User: A tryptophan on a loop of my target, a phytanoyl-CoA dioxygenase from Bacteroidota, lies against the first helix of a 66-residue minibinder.

Target sequence: MNYKKHKTALQKNGYSIVPGIYSDMEIGQILSYIENAGTDGNSFLKAKGLFAIRQLMNVIPKLREIIFNQQLTELLSFLFGTKFFLTKAIYFDKPIASNWFVAYHQDLSISVDRKSDLENYVNWTFKRGQYGVQPPVHILQNTITARIHLDDTGEMNGALKVIPKSHLKGIYRPEEIDWSREIAQLCEVEKGGVMLMKPLTFHASGKTGNKMPRRVLHLEFCNQELAEPLKWVERVGVLS

Starting binder: DDELKEFLKAFQDVLEMLEESLPKILRKIDDENPKGKEIIKKMAKAIIKIAYEIQKKFFPDYDEDF

Predicted structure:
Amino acid sequence: MNYKKHKTALQKNGYSIVPGIYSDMEIGQILSYIENAGTDGNSFLKAKGLFAIRQLMNVIPKLREIIFNQQLTELLSFLFGTKFFLTKAIYFDKPIASNWFVAYHQDLSISVDRKSDLENYVNWTFKRGQYGVQPPVHILQNTITARIHLDDTGEMNGALKVIPKSHLKGIYRPEEIDWSREIAQLCEVEKGGVMLMKPLTFHASGKTGNKMPRRVLHLEFCNQELAEPLKWVERVGVLS
Amino acid sequence: DDELKEFLKAFQDVLEMLEESLPKILRKIDDENPKGKEIIKKMAKAIIKIAYEIQKKFFPDYDEDF
């Protein structure tokens, strides 16, 4: 694998598509653990046909060994070096019954263990027992999202569209996107591939135009510590 | 309410169509009508701002971290 190509693309464009990270066997094992998991508790979301499991590695700890395979671990080690960790893991499936357009946005929230009145930690939320906050921008700039595609994902089943290089302009409102200069890119990803993305890259998800599933694992990794007393609620080591 | 859901869904359809079409429209009029370009930019900015506020308020599940 050409790790340098993907690191350069991620830095310059805010995303990179990396095929062949997971085998069909590994995908099958991931789906089997997810399908055999219970659906009770605050981590599970069932709204209007949308199904999601938040705090995935805490809810199904056995997934850690399968998800953190050699291919992903080597890629992340090339991107971060040796000191980094998982900060968020979400499984979601966007079934046809929840066919909503998700408008362009940046991923501005992290999951923390408590609410605390701290400088530059703003826009606090509390949903389903989980605190979220917008941290200082350097936390987001040092985060990499890895979206693991459990199905082939294309235009007809809601592949992401991104605005390349939008991550380089800091945090700004969706209405400030200059559509006279910006061109969106459709990010098709084959089953077993990973889409790397910077949180500040503007992205949108279209409606599904067919019955094809779109099952995705959304993982975030970071190498930054939080201001005391905050802690990353989902922090999990990746390297053995 | 089903009527509210239908209205918000139609609005999302318009928003999706607008974001798909804006780059093409703005490039096409760039050299020919600078005032028209600015009017369309202002309109798009207002609509996108309203759409974001609607999603935040009525569709909290779309604050997903994907």

How do they fit together?

Expert: That tryptophan is the target's W100. Binder helix 1 runs past it and F101 toward a second target tryptophan, W179. Helix 2 lies along target residues R173 to E176, and the binder's acidic tail reaches a basic patch. All structures here are computed, and whether a mutation strengthens, weakens or maintains binding is likewise calculated, not measured.

User: What does E53A do, in binder helix 2?

Expert: It is predicted to be tolerated. The glutamate forms a salt bridge with target R173, whereas alanine makes no lasting contact, so that bridge seems dispensable. The starting sequence remains the working design.

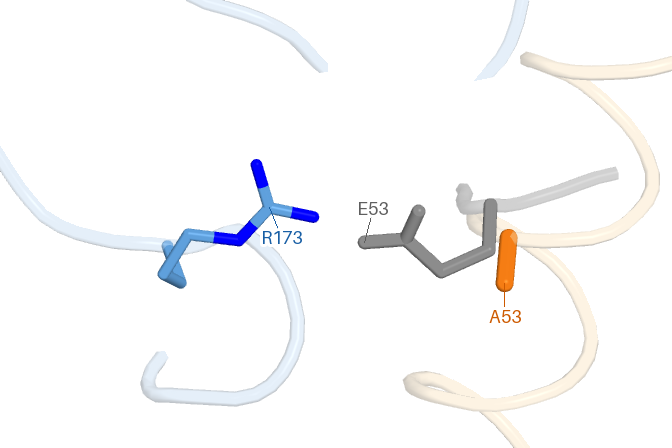
E53A beside target R173, with the old side chain in gray, the new one in orange and target residues in blue. Throughout, dashed lines are the polar contacts of just the one model drawn; the description keeps to bonds found in a majority of the models.

User: And E20L+K45E, one in each helix?

Expert: The pair is predicted to be damaging and is dropped. L20 only grazes target K161, with which the glutamate forms a salt bridge. E45 still rests on target E175 but loses the lysine's bridge to E176, putting an acid beside acids. Either change could be responsible.

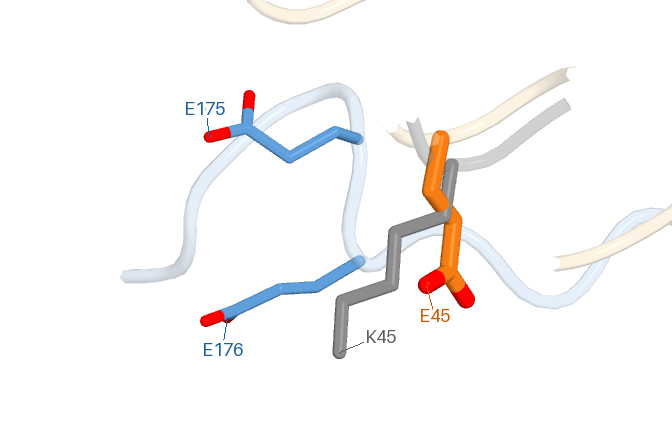
K45E with target E175 and E176.

User: What about Q12M, in helix 1?

Expert: This one is predicted to be advantageous, and it enters the working design. Glutamine lies against target W100 and hydrogen-bonds to the F101 backbone, while methionine merely brushes F101, so the local contacts don't explain the gain. Elsewhere, binder Q55 picks up a hydrogen bond to the target's A103 backbone.

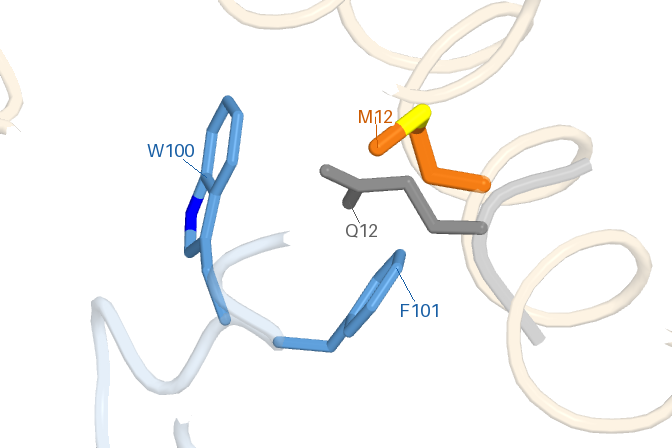
Q12M with target W100 and F101.

User: How does K49P+A51M+Y52F fare in helix 2?

Expert: The prediction is that it is damaging, so it is not kept. P49 still meets target E175, and M51 reaches F101. F52 touches target A103, H105 and P174 but not the tyrosine's partner R173, and binder Q55 loses its new hydrogen bond. Proline may strain the helix, though this round cannot separate the mutations.

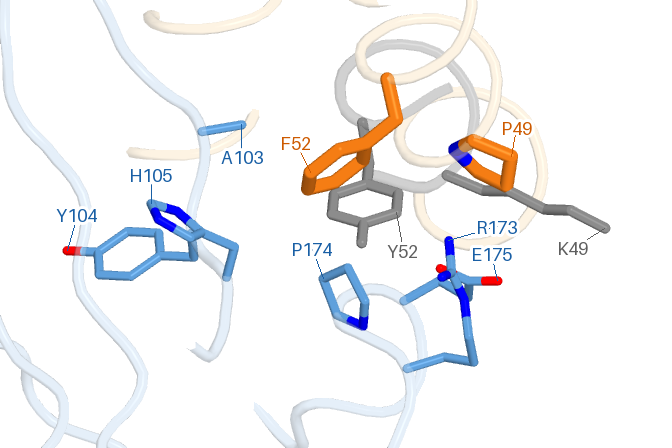
Y52F and K49P with target H105, R173, P174 and E175.

User: What happens with I48T, also in helix 2?

Expert: I48T is predicted to be advantageous and is carried forward. Like isoleucine, threonine sits against target P174 and E175, but it adds a hydrogen bond to W179. Keeping a branched shape while offering a polar partner to the tryptophan is a plausible reason for the gain.

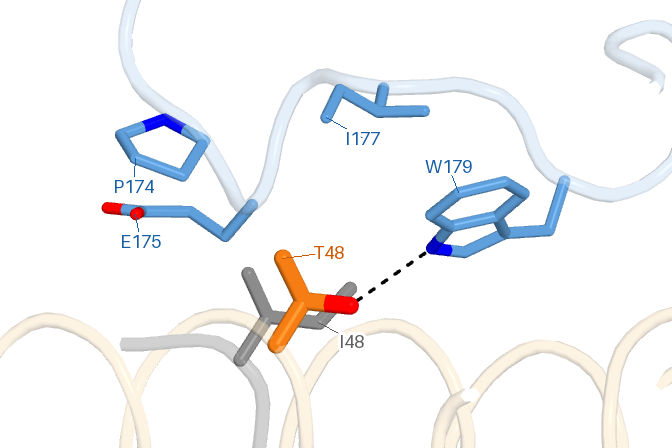
I48T with target P174, E175 and W179.

User: And K41T+K45Y, in the same helix?

Expert: Together they are predicted to be severely damaging, and both are discarded. T41 loses the lysine's salt bridge to target D178. Y45 gives up the bridge to E176 and only skims E175 and I177 to W179. Removing positive charge opposite this acidic stretch probably hurts, although neither mutation is tested alone.

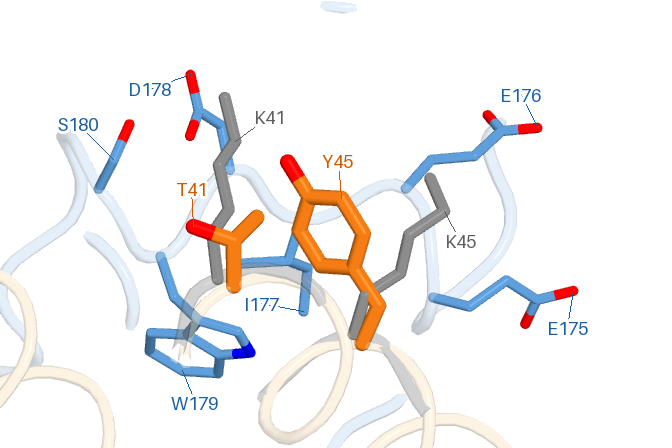
K45Y and K41T with target E175, E176, D178 and W179.

User: What does Y52I do by itself?

Expert: It is predicted to be highly damaging, so tyrosine stays. The ring spans target H105, R173 and P174, while isoleucine reaches only P174. Binder T48 also loses its hydrogen bond to target W179. The shorter, branched side chain apparently cannot cover this surface, and may unsettle the helix's fit.

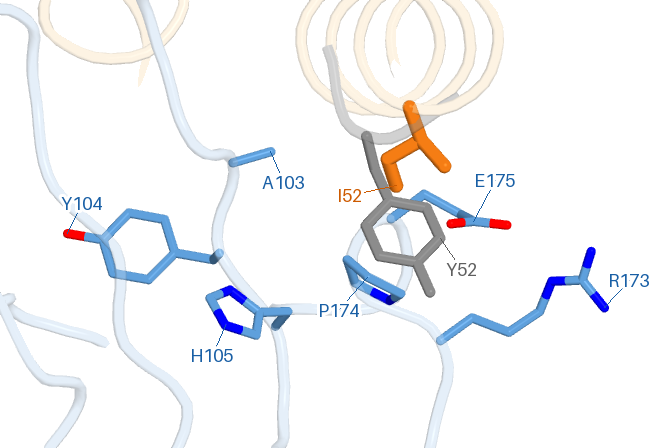
Y52I with target H105, R173 and P174.

User: What about E19I+Q55N, across both helices?

Expert: These are predicted to be advantageous as a pair and join the working design. I19 keeps the glutamate's contact with target Y104 and adds F101, placing a hydrophobic group against aromatic rings. N55 retains the glutamine's contact with target V102 and hydrogen bond to the A103 backbone, and also bonds to the F101 backbone. Either or both could help.

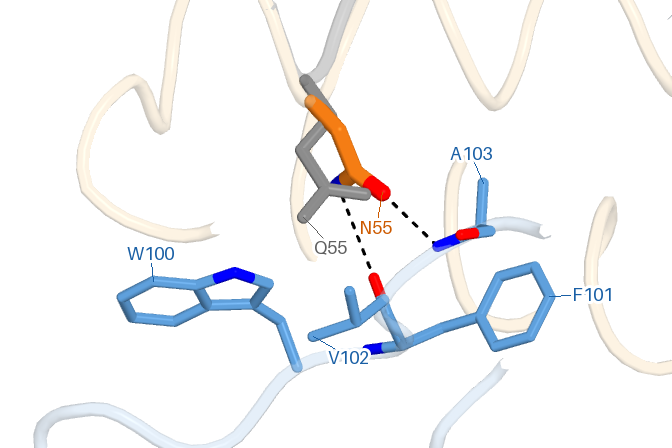
Q55N with target F101, V102 and A103.

User: How about L8A+A44L+F59M, in helix 1, helix 2 and the tail?

Expert: The set is predicted to be advantageous and is adopted. A8 lightly touches target W100, where leucine has no stable target contact. L44 puts a larger side chain in alanine's place against target W179, and M59 extends the phenylalanine's W100 contact to V102. Binder K5 and M12 also settle against W100. A closer fit around the tryptophans may explain the gain, but no single mutation can be credited.

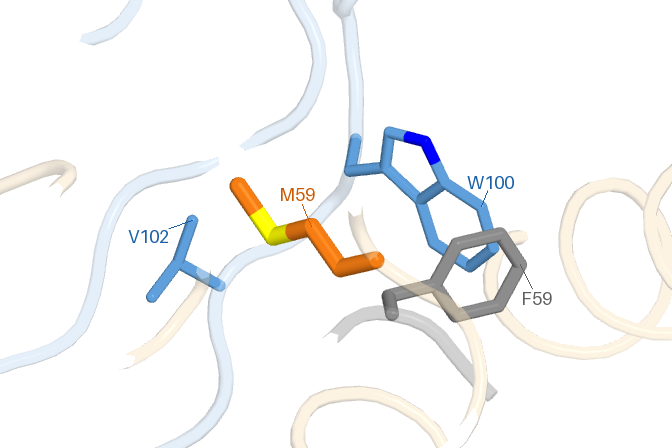
F59M with target W100 and V102.

User: What comes of N55F+E64R, in helix 2 and the tail?

Expert: The combination is predicted to be tolerated, without displacing the working design. F55 trades the asparagine's backbone hydrogen bonds for contact with target V102, A103 and H105. R64 loses the glutamate's salt bridges to target R54 and R128, and sits near the like-charged K127. The new packing may offset those losses, or the lost bonds may matter little.

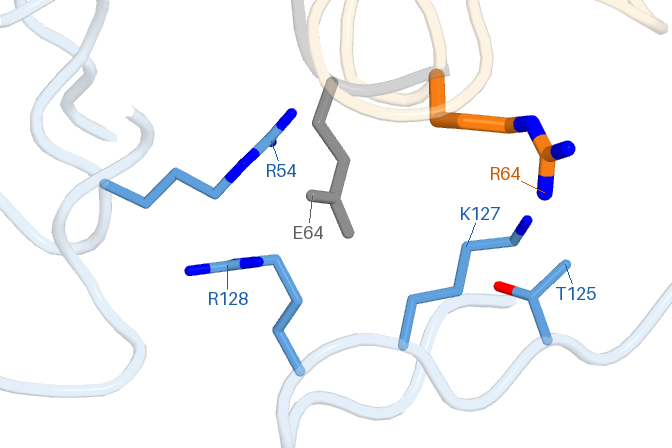
E64R with target R54, K127 and R128.

User: And P23S, in helix 1?

Expert: Serine is predicted to be tolerated there, and proline stays. Both lie against target W179, which suggests that either small residue suffices. Binder I19 loses contact with target F101 and Y104, with no clear overall cost.

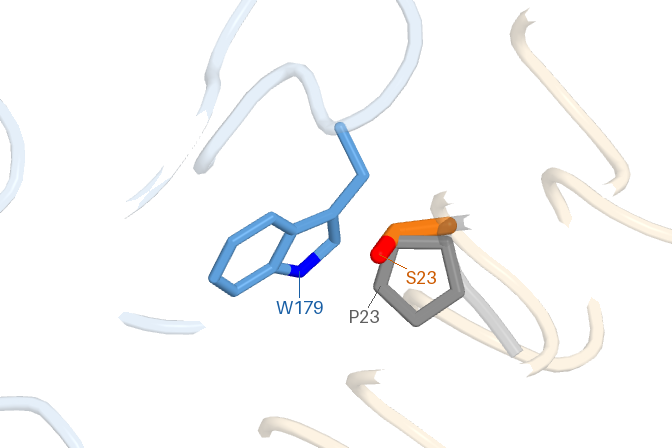
P23S with target W179.

User: What does P60Q+E64W+D65Y do to the tail?

Expert: It is predicted to be tolerated, with no advantage, so it is left out. P60 grazes target W100, whereas Q60 makes a backbone hydrogen bond with K127. The acids' salt bridges to target R54 and R128 disappear. Instead, W64 meets target H105, and Y65 hydrogen-bonds to K88 and lies against I90, F92, D107 and H218. The tail seems to have alternative placements of similar value.

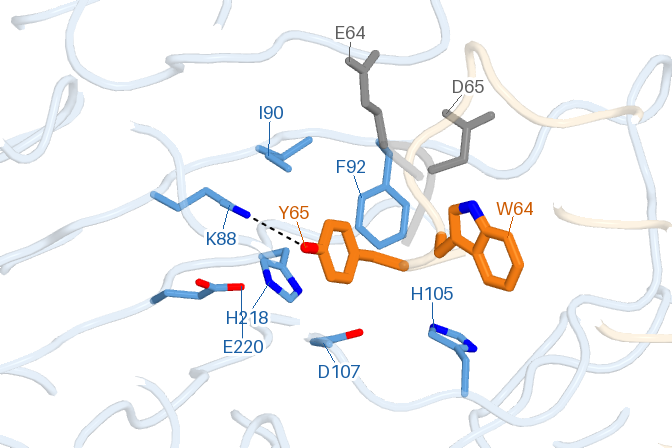
D65Y and E64W with target K88, I90, F92 and H105, the old binder overlaid on the new pose.

User: What about K37R, in helix 2?

Expert: As modelled, it is tolerated and makes no real difference. Neither side chain holds a contact with the target, and the charge is conserved. The working design keeps lysine.

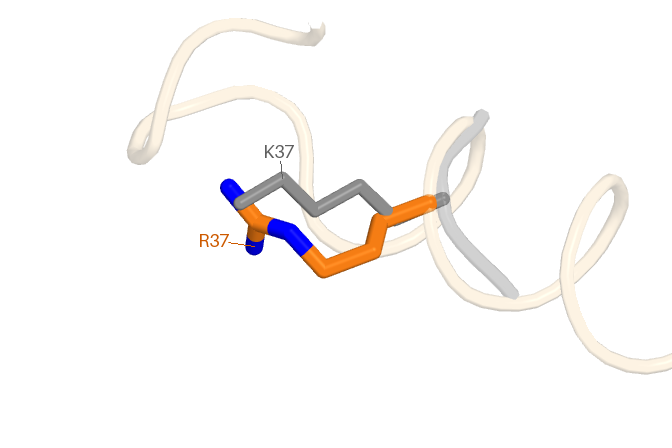
K37R, with no target residue near enough to draw.

User: And D13E+D65S+F66N, in helix 1 and the tail?

Expert: These too are predicted to be tolerated, and are not carried forward. E13 preserves the aspartate's salt bridge to target K207. S65 loses the bridge to target R54 and just brushes F92. N66 replaces the phenylalanine's glancing contacts with packing against target F92 and a backbone hydrogen bond with R147. The tail again appears forgiving.

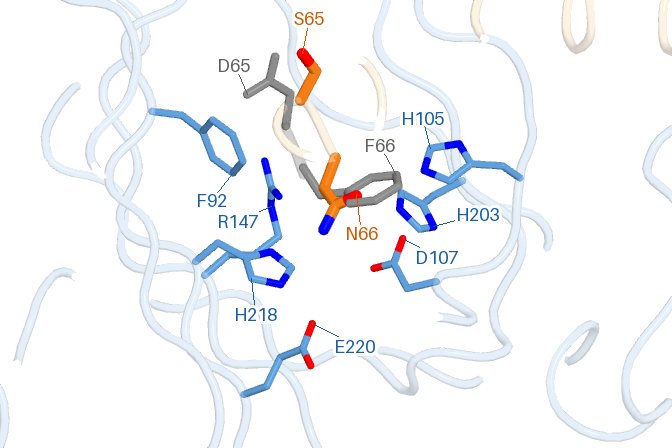
F66N and D65S with target F92, H105 and R147.

User: How does K9L+P23Y+R27W fare in helix 1?

Expert: It is predicted to be strongly damaging and is rejected. L9 still touches target W100 but loses the lysine's hydrogen bond to the A97 backbone. Y23 stays against target W179 and bonds to the E182 backbone, while W27 keeps the arginine's backbone bond to W179 but not to E182. Binder K5 and M12 come away from target W100. The bulky rings may displace the helix, but K9L could also contribute.

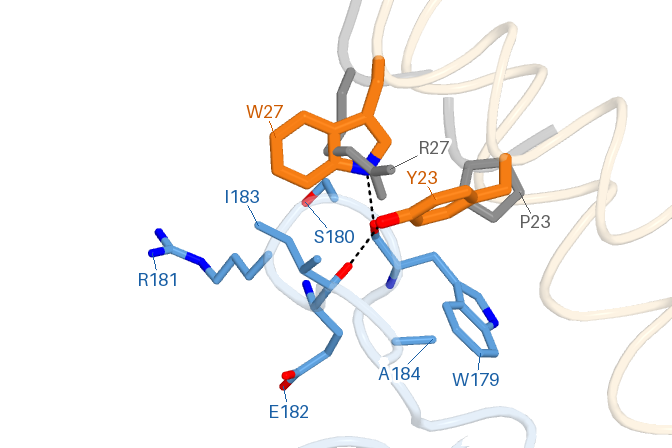
R27W and P23Y with target W179, S180, E182 and I183.

User: Which design is best overall?

Expert: The working design from round 9, carrying L8A+Q12M+E19I+A44L+I48T+Q55N+F59M. It is predicted to bind far better than the start, and its interface is modelled with confidence.

Final binder: DDELKEFAKAFMDVLEMLIESLPKILRKIDDENPKGKEIIKKMLKAITKIAYEINKKFMPDYDEDF

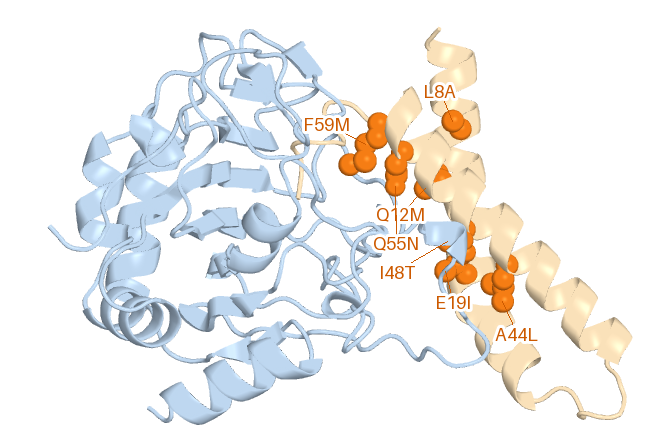
The final complex, with the target in pale blue, the binder in pale orange and side chains that differ from the start as orange spheres.

User: So what does this target want from a binder?

Expert: The predictions favor close packing around both tryptophans. At the target's W100 to Y104 loop, that means nonpolar binder residues such as M12, I19 and M59. Asparagine at binder position 55 can bond to this loop's backbone, though it does not appear essential. Around target W179, they favor a small residue at binder position 23, leucine at 44 and a hydrogen-bonding threonine at 48. They also favor tyrosine at 52, spanning target H105, R173 and P174. The evidence is clearest for binder positions 12, 48 and 52, where the mutations are tested singly.

The main thing to avoid is a short, branched residue like isoleucine at binder position 52. Combined mutations also warn, less firmly, against losing K45 opposite the target's acidic stretch, putting proline at 49, or placing large rings at 23 and 27 while removing K9. Binder positions 37 and 53 and the tail positions tried from 60 onward accept substitutions with little predicted effect on binding.